The target is hydrogenase 2 maturation protease from Corynebacterium.

Target sequence: MQVTVLGIGNQIMSDDGVGLSILDALAQRPRAGVQFIHGGTAGMENLPAIEDAKDLLVLDALAGPGAPGQVHTIEGDQIPRLLQQQLSPHQVGLLDLLSAARLLGKEPERVAVVGIVAHSTELHIGLSKCVEESLGEACLQAEAVLQRWGV

Starting binder sequence: KDELVEMFDDQIAEAKEAKKLTKDPEAKKYLKRAIAFLKVKKGGYINIKEIVKNFSDGDPAKKYRDLLKALEKENLEDLKKHQKKIEEIKKKL

Co-folded model of the target and the binder:
Amino acid sequence: MQVTVLGIGNQIMSDDGVGLSILDALAQRPRAGVQFIHGGTAGMENLPAIEDAKDLLVLDALAGPGAPGQVHTIEGDQIPRLLQQQLSPHQVGLLDLLSAARLLGKEPERVAVVGIVAHSTELHIGLSKCVEESLGEACLQAEAVLQRWGV
Amino acid sequence: KDELVEMFDDQIAEAKEAKKLTKDPEAKKYLKRAIAFLKVKKGGYINIKEIVKNFSDGDPAKKYRDLLKALEKENLEDLKKHQKKIEEIKKKL
Repeated sequence: MQVTVLGIGNQIMSDDGVGLSILDALAQRPRAGVQFIHGGTAGMENLPAIEDAKDLLVLDALAGPGAPGQVHTIEGDQIPRLLQQQLSPHQVGLLDLLSAARLLGKEPERVAVVGIVAHSTELHIGLSKCVEESLGEACLQAEAVLQRWGV
Repeated sequence: KDELVEMFDDQIAEAKEAKKLTKDPEAKKYLKRAIAFLKVKKGGYINIKEIVKNFSDGDPAKKYRDLLKALEKENLEDLKKHQKKIEEIKKKL
């Protein structure tokens, strides 16, 4: 069991790719005991990685709350509320993955989400300016989570 | 009767039967995960339907109805994807 960082998103849909951009930035500095996984737009195929995680950090785009470019870190028991508030199949799908891992008796001990509120999810390669400018803050918040988990 | 709920039930039953019969460890792992995932998606879909049923008109109700429509489309696509894999496993029985 290890610390797993799972990036979620679709890089051809503008800011919907931001979770993968955060992942790529974090992975430039490998850490012992941390696995970085490119989850894509993934459904059930991410379930093995979630099952194997002791601690799971998810990097993703958010629909809110707040303005485009705003960064959120949500941990533990607040995660179902955050994902439900998005009212999006993307975040419902992530909640479904976490629920399935629990049903299988493989729920990670600690789960956190770091995400950036998207400005655009149009068909376009590349991040909007406000979201791109928030990558540094998202990385800092993600690194703070990993540090609290001892890695 | 909700047709999508019946599709979930049918595919769960088919996956359970295939899991019982297969001797391939990788197929067994896939089917165990698929059964869990299908049960959770079915439950979540039913829950959103119930929320929509209990809402009067208004902006919150519209957002949940839009979510429900999106989930119906996504769930149908997922069921087709899982069905293909289940059929592949069954052909090797």

All structures and binding effects described here are computed predictions, not experimental observations.

## Mutant 1: p.Tyr64Trp

Tyr64, in the binder's third helix, rests against Leu87 in a target loop. With tryptophan here, the mutant ranks higher than the starting design and becomes the best design so far. Trp64 keeps the same partner, and its broader ring probably covers the nonpolar leucine more fully.

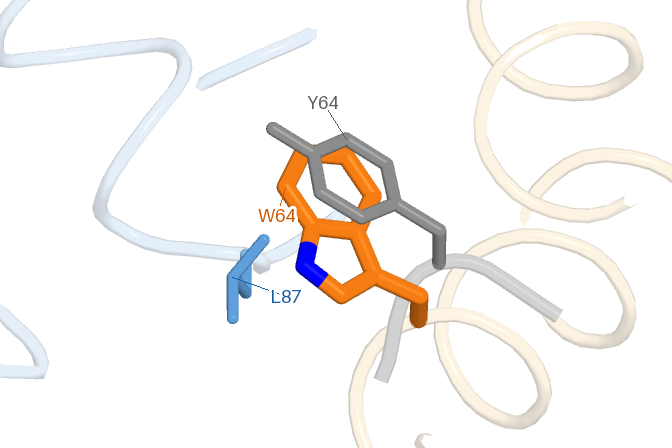
The p.Tyr64Trp edit beside target Leu87, with the old side chain in gray, the new one in orange and the target in blue. Here and below, any dashes link polar atoms that lie close in one sampled model; the discussion ignores those that don't recur across predictions.

## Mutant 2: p.Phe37Tyr + p.Gly44Thr

Both edits lie in the binder's second helix. Phe37 contacts target Met44, Asp96 and Leu97, while Gly44 has no lasting partner. The pair ranks higher, and both edits join Trp64 in the best design so far.

Tyr37 sits against target Gly43, Met44 and Leu97, and Thr44 touches and hydrogen-bonds to target Asp96. Binder Lys63 and Ala70 loosen from target Leu87 and Pro89, respectively. A hydroxyl suits an aspartate, so the new hydrogen bond may contribute, but neither edit is tested alone.

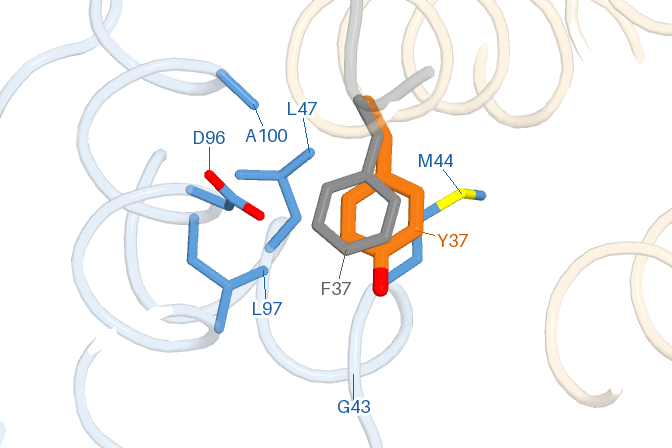
The p.Phe37Tyr edit with target Gly43, Met44, Leu47, Asp96, Leu97 and Ala100.

## Mutant 3: p.Ala70Asn + p.Leu71Glu

In the third helix, binder Ala70 grazes target Pro89, and Leu71 lies against target Val92. The mutant ranks about level with the best design so far, and neither edit is kept. Asn70 settles on Pro89 and binder Lys63 regains target Leu87, but Glu71 brings a negative charge near target Asp96. The gains may offset the repulsion, or this region may simply be tolerant.

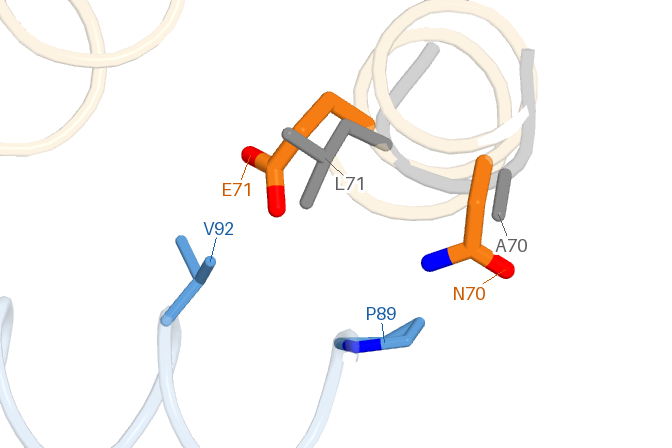
The p.Ala70Asn + p.Leu71Glu edits with target Pro89 and Val92.

## Mutant 4: p.Tyr30Arg + p.Val40Tyr

In the binder's second helix, Tyr30 covers target Met44, and Val40 nestles among target Asp96, Ser99 and Ala100. This combination ranks far lower and is dropped. The complex cannot be modelled reliably, so its contacts are unknown. Tyrosine may be too bulky for the valine's site, or arginine a poor substitute for a ring beside methionine; the two effects cannot be separated.

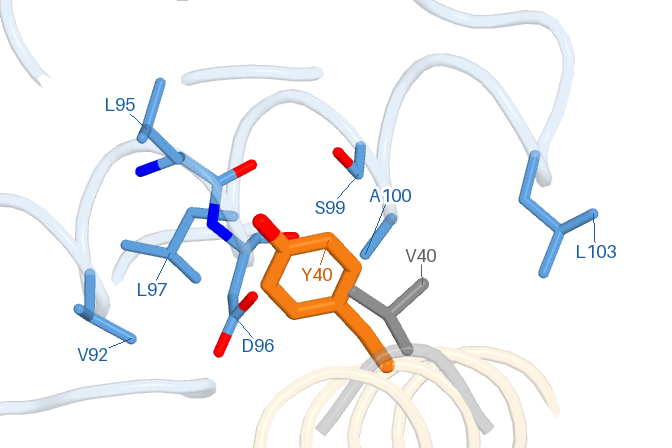
The p.Val40Tyr edit, overlaid on the earlier design's pose, with target Val92, Leu95, Asp96, Leu97, Ser99, Ala100 and Leu103.

## Mutant 5: p.Ala70Phe + p.His82Gln

Binder Ala70 only brushes target Pro89, while His82, further along the third helix, leans on target Met44. The ranking is essentially unchanged, and the edits are set aside. Phe70 lies against Pro89, whereas Gln82 hardly reaches Met44. Either the changes cancel or neither matters much.

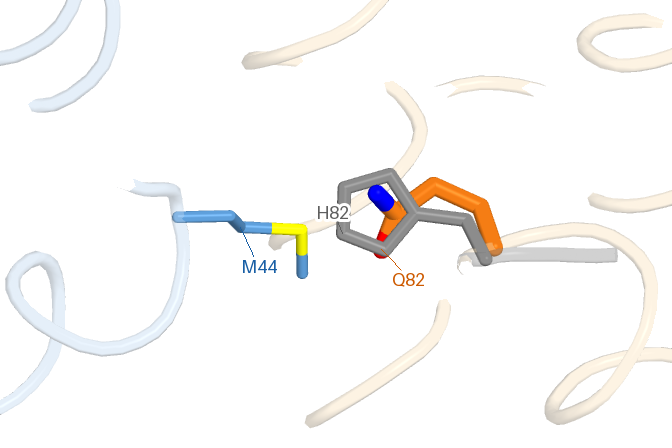
The p.His82Gln edit with target Met44.

## Mutant 6: p.Arg33Phe

Arg33, in the binder's second helix, runs along target Leu47, Pro48 and Glu51 and forms a salt bridge with the glutamate. Phenylalanine ranks far lower, so arginine stays. The ring contacts target Leu47, Pro48 and Leu104, but the salt bridge disappears and binder Ala36 loses target Leu103. Nonpolar contact apparently cannot replace a side chain that offers both a hydrocarbon stem and a positive tip.

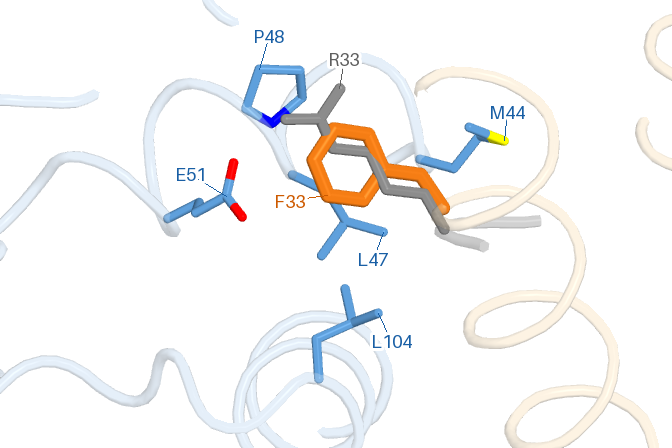
The p.Arg33Phe edit with target Met44, Leu47, Pro48, Glu51 and Leu104.

## Mutant 7: p.Tyr30Trp + p.Lys81Leu

Binder Tyr30 rests on target Met44, and Lys81, in the third helix, makes only marginal contact with target Glu45. This mutant ranks neither clearly higher nor lower and is not retained. Trp30 still covers Met44 and adds a hydrogen bond to Glu45. Leu81 has no stable partner, and binder Tyr37 loses target Gly43. Position 30 seems to accept another aromatic ring, although the added bond brings no net gain in this pairing.

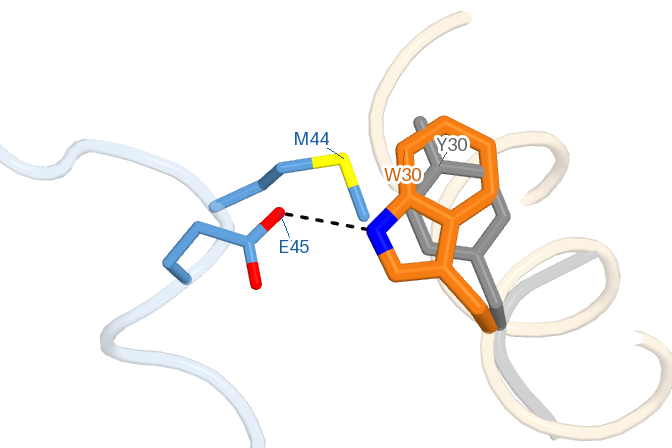
The p.Tyr30Trp edit with target Met44 and Glu45.

## Mutant 8: p.Arg33Thr + p.Ala34Val

Binder Arg33 spans target Leu47, Pro48 and Glu51, and neighbouring Ala34 sits against target Met44. Together, the edits rank lower and are discarded.

Thr33 and Val34 both contact Met44, leaving the arginine's partners behind. Binder Tyr37 also loses target Gly43, while Lys63 regains target Leu87. As with phenylalanine at position 33, the missing salt bridge is a likely cause. Valine may contribute too, since β-branched residues suit helices less well than alanine does.

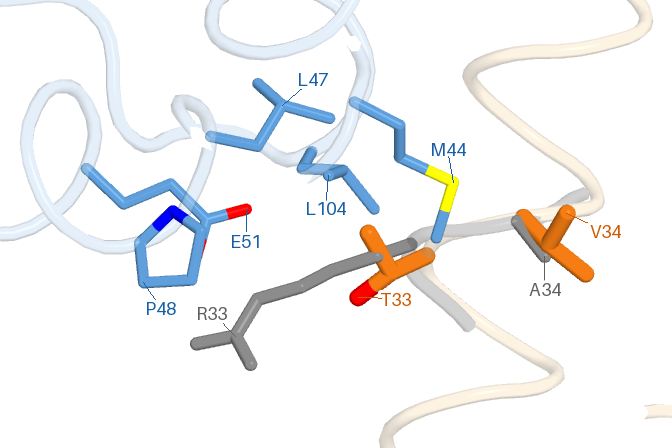
The p.Arg33Thr + p.Ala34Val edits with target Met44, Leu47, Pro48, Glu51 and Leu104.

## Mutant 9: p.Ala70Phe

Binder Ala70, in light contact with target Pro89, is now replaced on its own. The result ranks on a par with the best design so far, which keeps alanine. Phe70 meets Pro89, and binder Lys63 returns to target Leu87. Extra contact with this loop evidently need not help, and the similar result for mutant 5 suggests that p.His82Gln costs little.

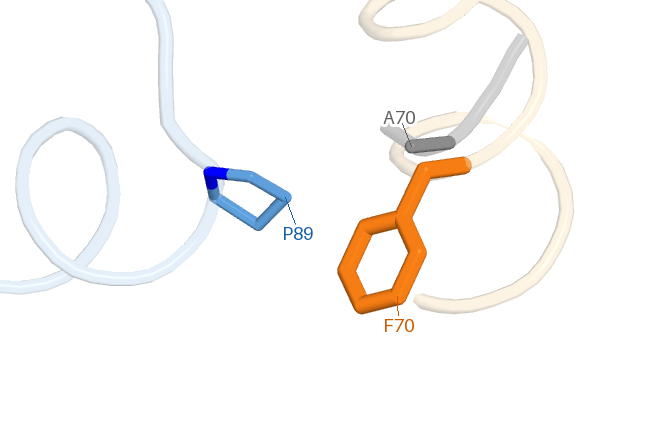
The p.Ala70Phe edit with target Pro89.

## Mutant 10: p.Lys32Glu

Lys32, in the binder's second helix, lies against target Leu104. Reversing its charge makes no appreciable difference to the ranking, and the edit is not adopted. The shorter Glu32 only skims Leu104, suggesting that this contact is peripheral and needs no positive charge.

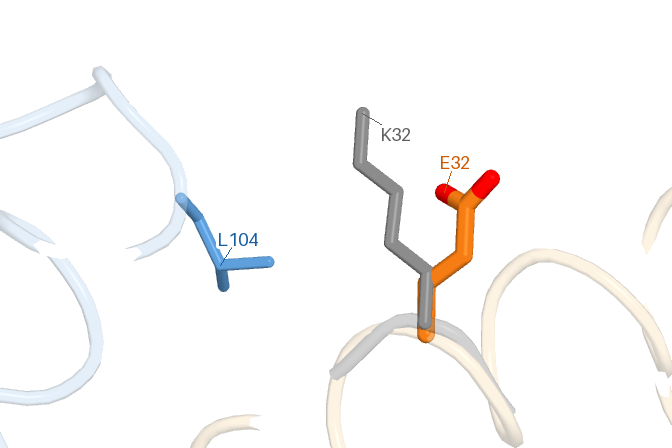
The p.Lys32Glu edit with target Leu104.

## Mutant 11: p.Lys42Arg

Binder Lys42 belongs to the second helix but has no persistent contact with the target. The arginine mutant ranks about the same, and lysine remains. Arg42 finds no partner either, so this charge-preserving exchange probably leaves the interface untouched.

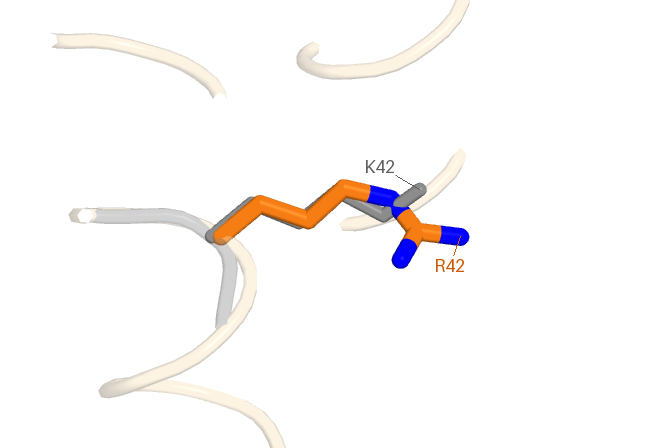
The p.Lys42Arg edit, with no target residue near enough to be drawn.

## Mutant 12: p.Pro60Leu

Pro60, early in the binder's third helix, does not consistently touch the target. With leucine the ranking holds steady, and the edit is left out. Leu60 just reaches target Leu87, and binder Ala70 moves against target Pro89. These additions are presumably too slight to matter.

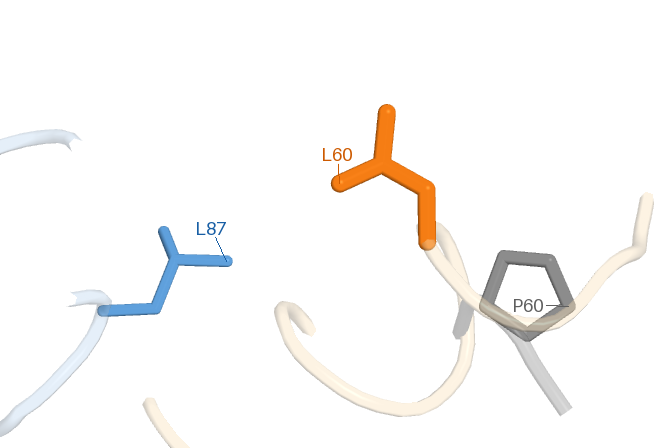
The p.Pro60Leu edit with target Leu87.

## Mutant 13: p.Val40Ile

Binder Val40 fits against Asp96, Ser99 and Ala100 on a target helix. Isoleucine earns a comparable rank and is not carried forward. Ile40 preserves those contacts and extends to target Leu103. The site appears to have room for an extra carbon without rewarding it, which leaves open whether a tyrosine would fit.

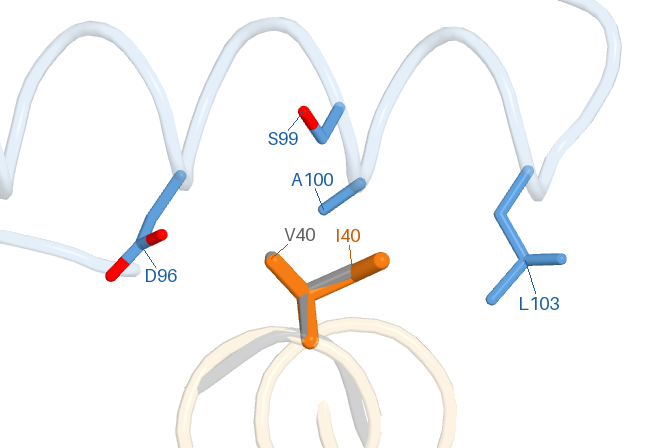
The p.Val40Ile edit with target Asp96, Ser99, Ala100 and Leu103.

## Mutant 14: p.Thr44Ile

Binder Thr44 touches target Asp96 and hydrogen-bonds to it. The mutant ranks far lower, and threonine is retained.

Ile44 contacts target Leu95 and Asp96, and binder Ile48 reaches target Val92, but the hydrogen bond is gone. Isoleucine is branched like threonine yet lacks the hydroxyl, so it probably shields the aspartate from water without offering a polar partner. This supports a role for Thr44 in mutant 2, without showing what Tyr37 adds.

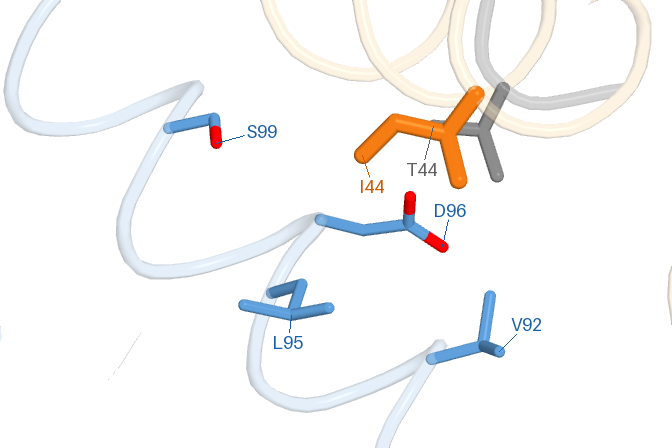
The p.Thr44Ile edit with target Val92, Leu95, Asp96 and Ser99.

## Mutant 15: p.Lys32Arg

Binder Lys32 rests on target Leu104. Arginine leaves the rank much as it was, and lysine is kept. Arg32 makes the same contact, probably through its similar hydrocarbon stem. Taken with the glutamate result, this points to a permissive position.

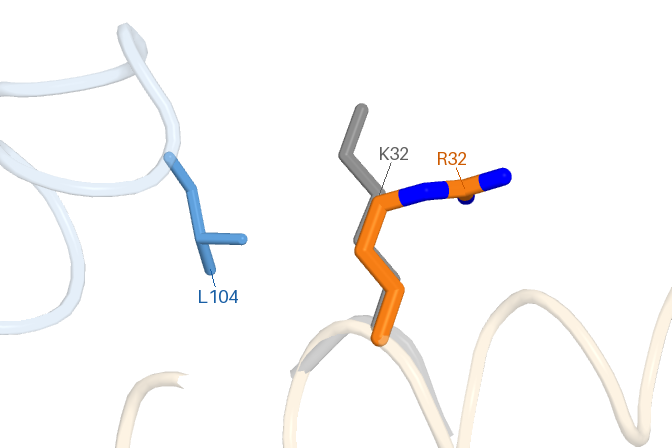
The p.Lys32Arg edit with target Leu104.

## Final design and target preferences

The best design overall is mutant 2, carrying p.Phe37Tyr + p.Gly44Thr + p.Tyr64Trp. It ranks higher than the starting design, and its interface is predicted with confidence.

Final binder sequence: KDELVEMFDDQIAEAKEAKKLTKDPEAKKYLKRAIAYLKVKKGTYINIKEIVKNFSDGDPAKKWRDLLKALEKENLEDLKKHQKKIEEIKKKL

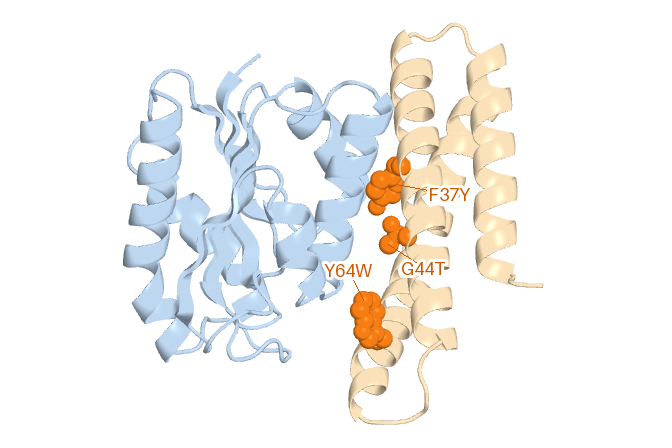
The whole final complex, with the target in pale blue, the binder in pale orange and the side chains that differ from the start as orange spheres.

The predictions favor a binder whose second helix pairs with two acidic target residues. Binder position 33 calls for a long, positive side chain such as arginine, which crosses target Leu47 and Pro48 to reach Glu51. Position 44 calls for a small hydrogen-bond donor such as threonine facing target Asp96, which also forms a salt bridge with binder Lys41. Giving up the polar group at 33 or 44 for more nonpolar surface is strongly disfavored.

Around these pairings, the modelled interface relies on nonpolar contact. Aromatic residues at binder positions 30 and 37 cover target Met44 alongside Ala34, and valine or isoleucine at 40 fits beside target Ser99 and Ala100. Combining arginine at 30 with tyrosine at 40 is best avoided. On the third helix, tryptophan at 64 is preferred to tyrosine against target Leu87, while binder Leu67, never varied, lies along target Leu87, Ser88, Pro89 and Val92. The substitutions tried at binder positions 32, 42, 60, 70, 71, 81 and 82, some only in pairs, have little net effect on predicted binding.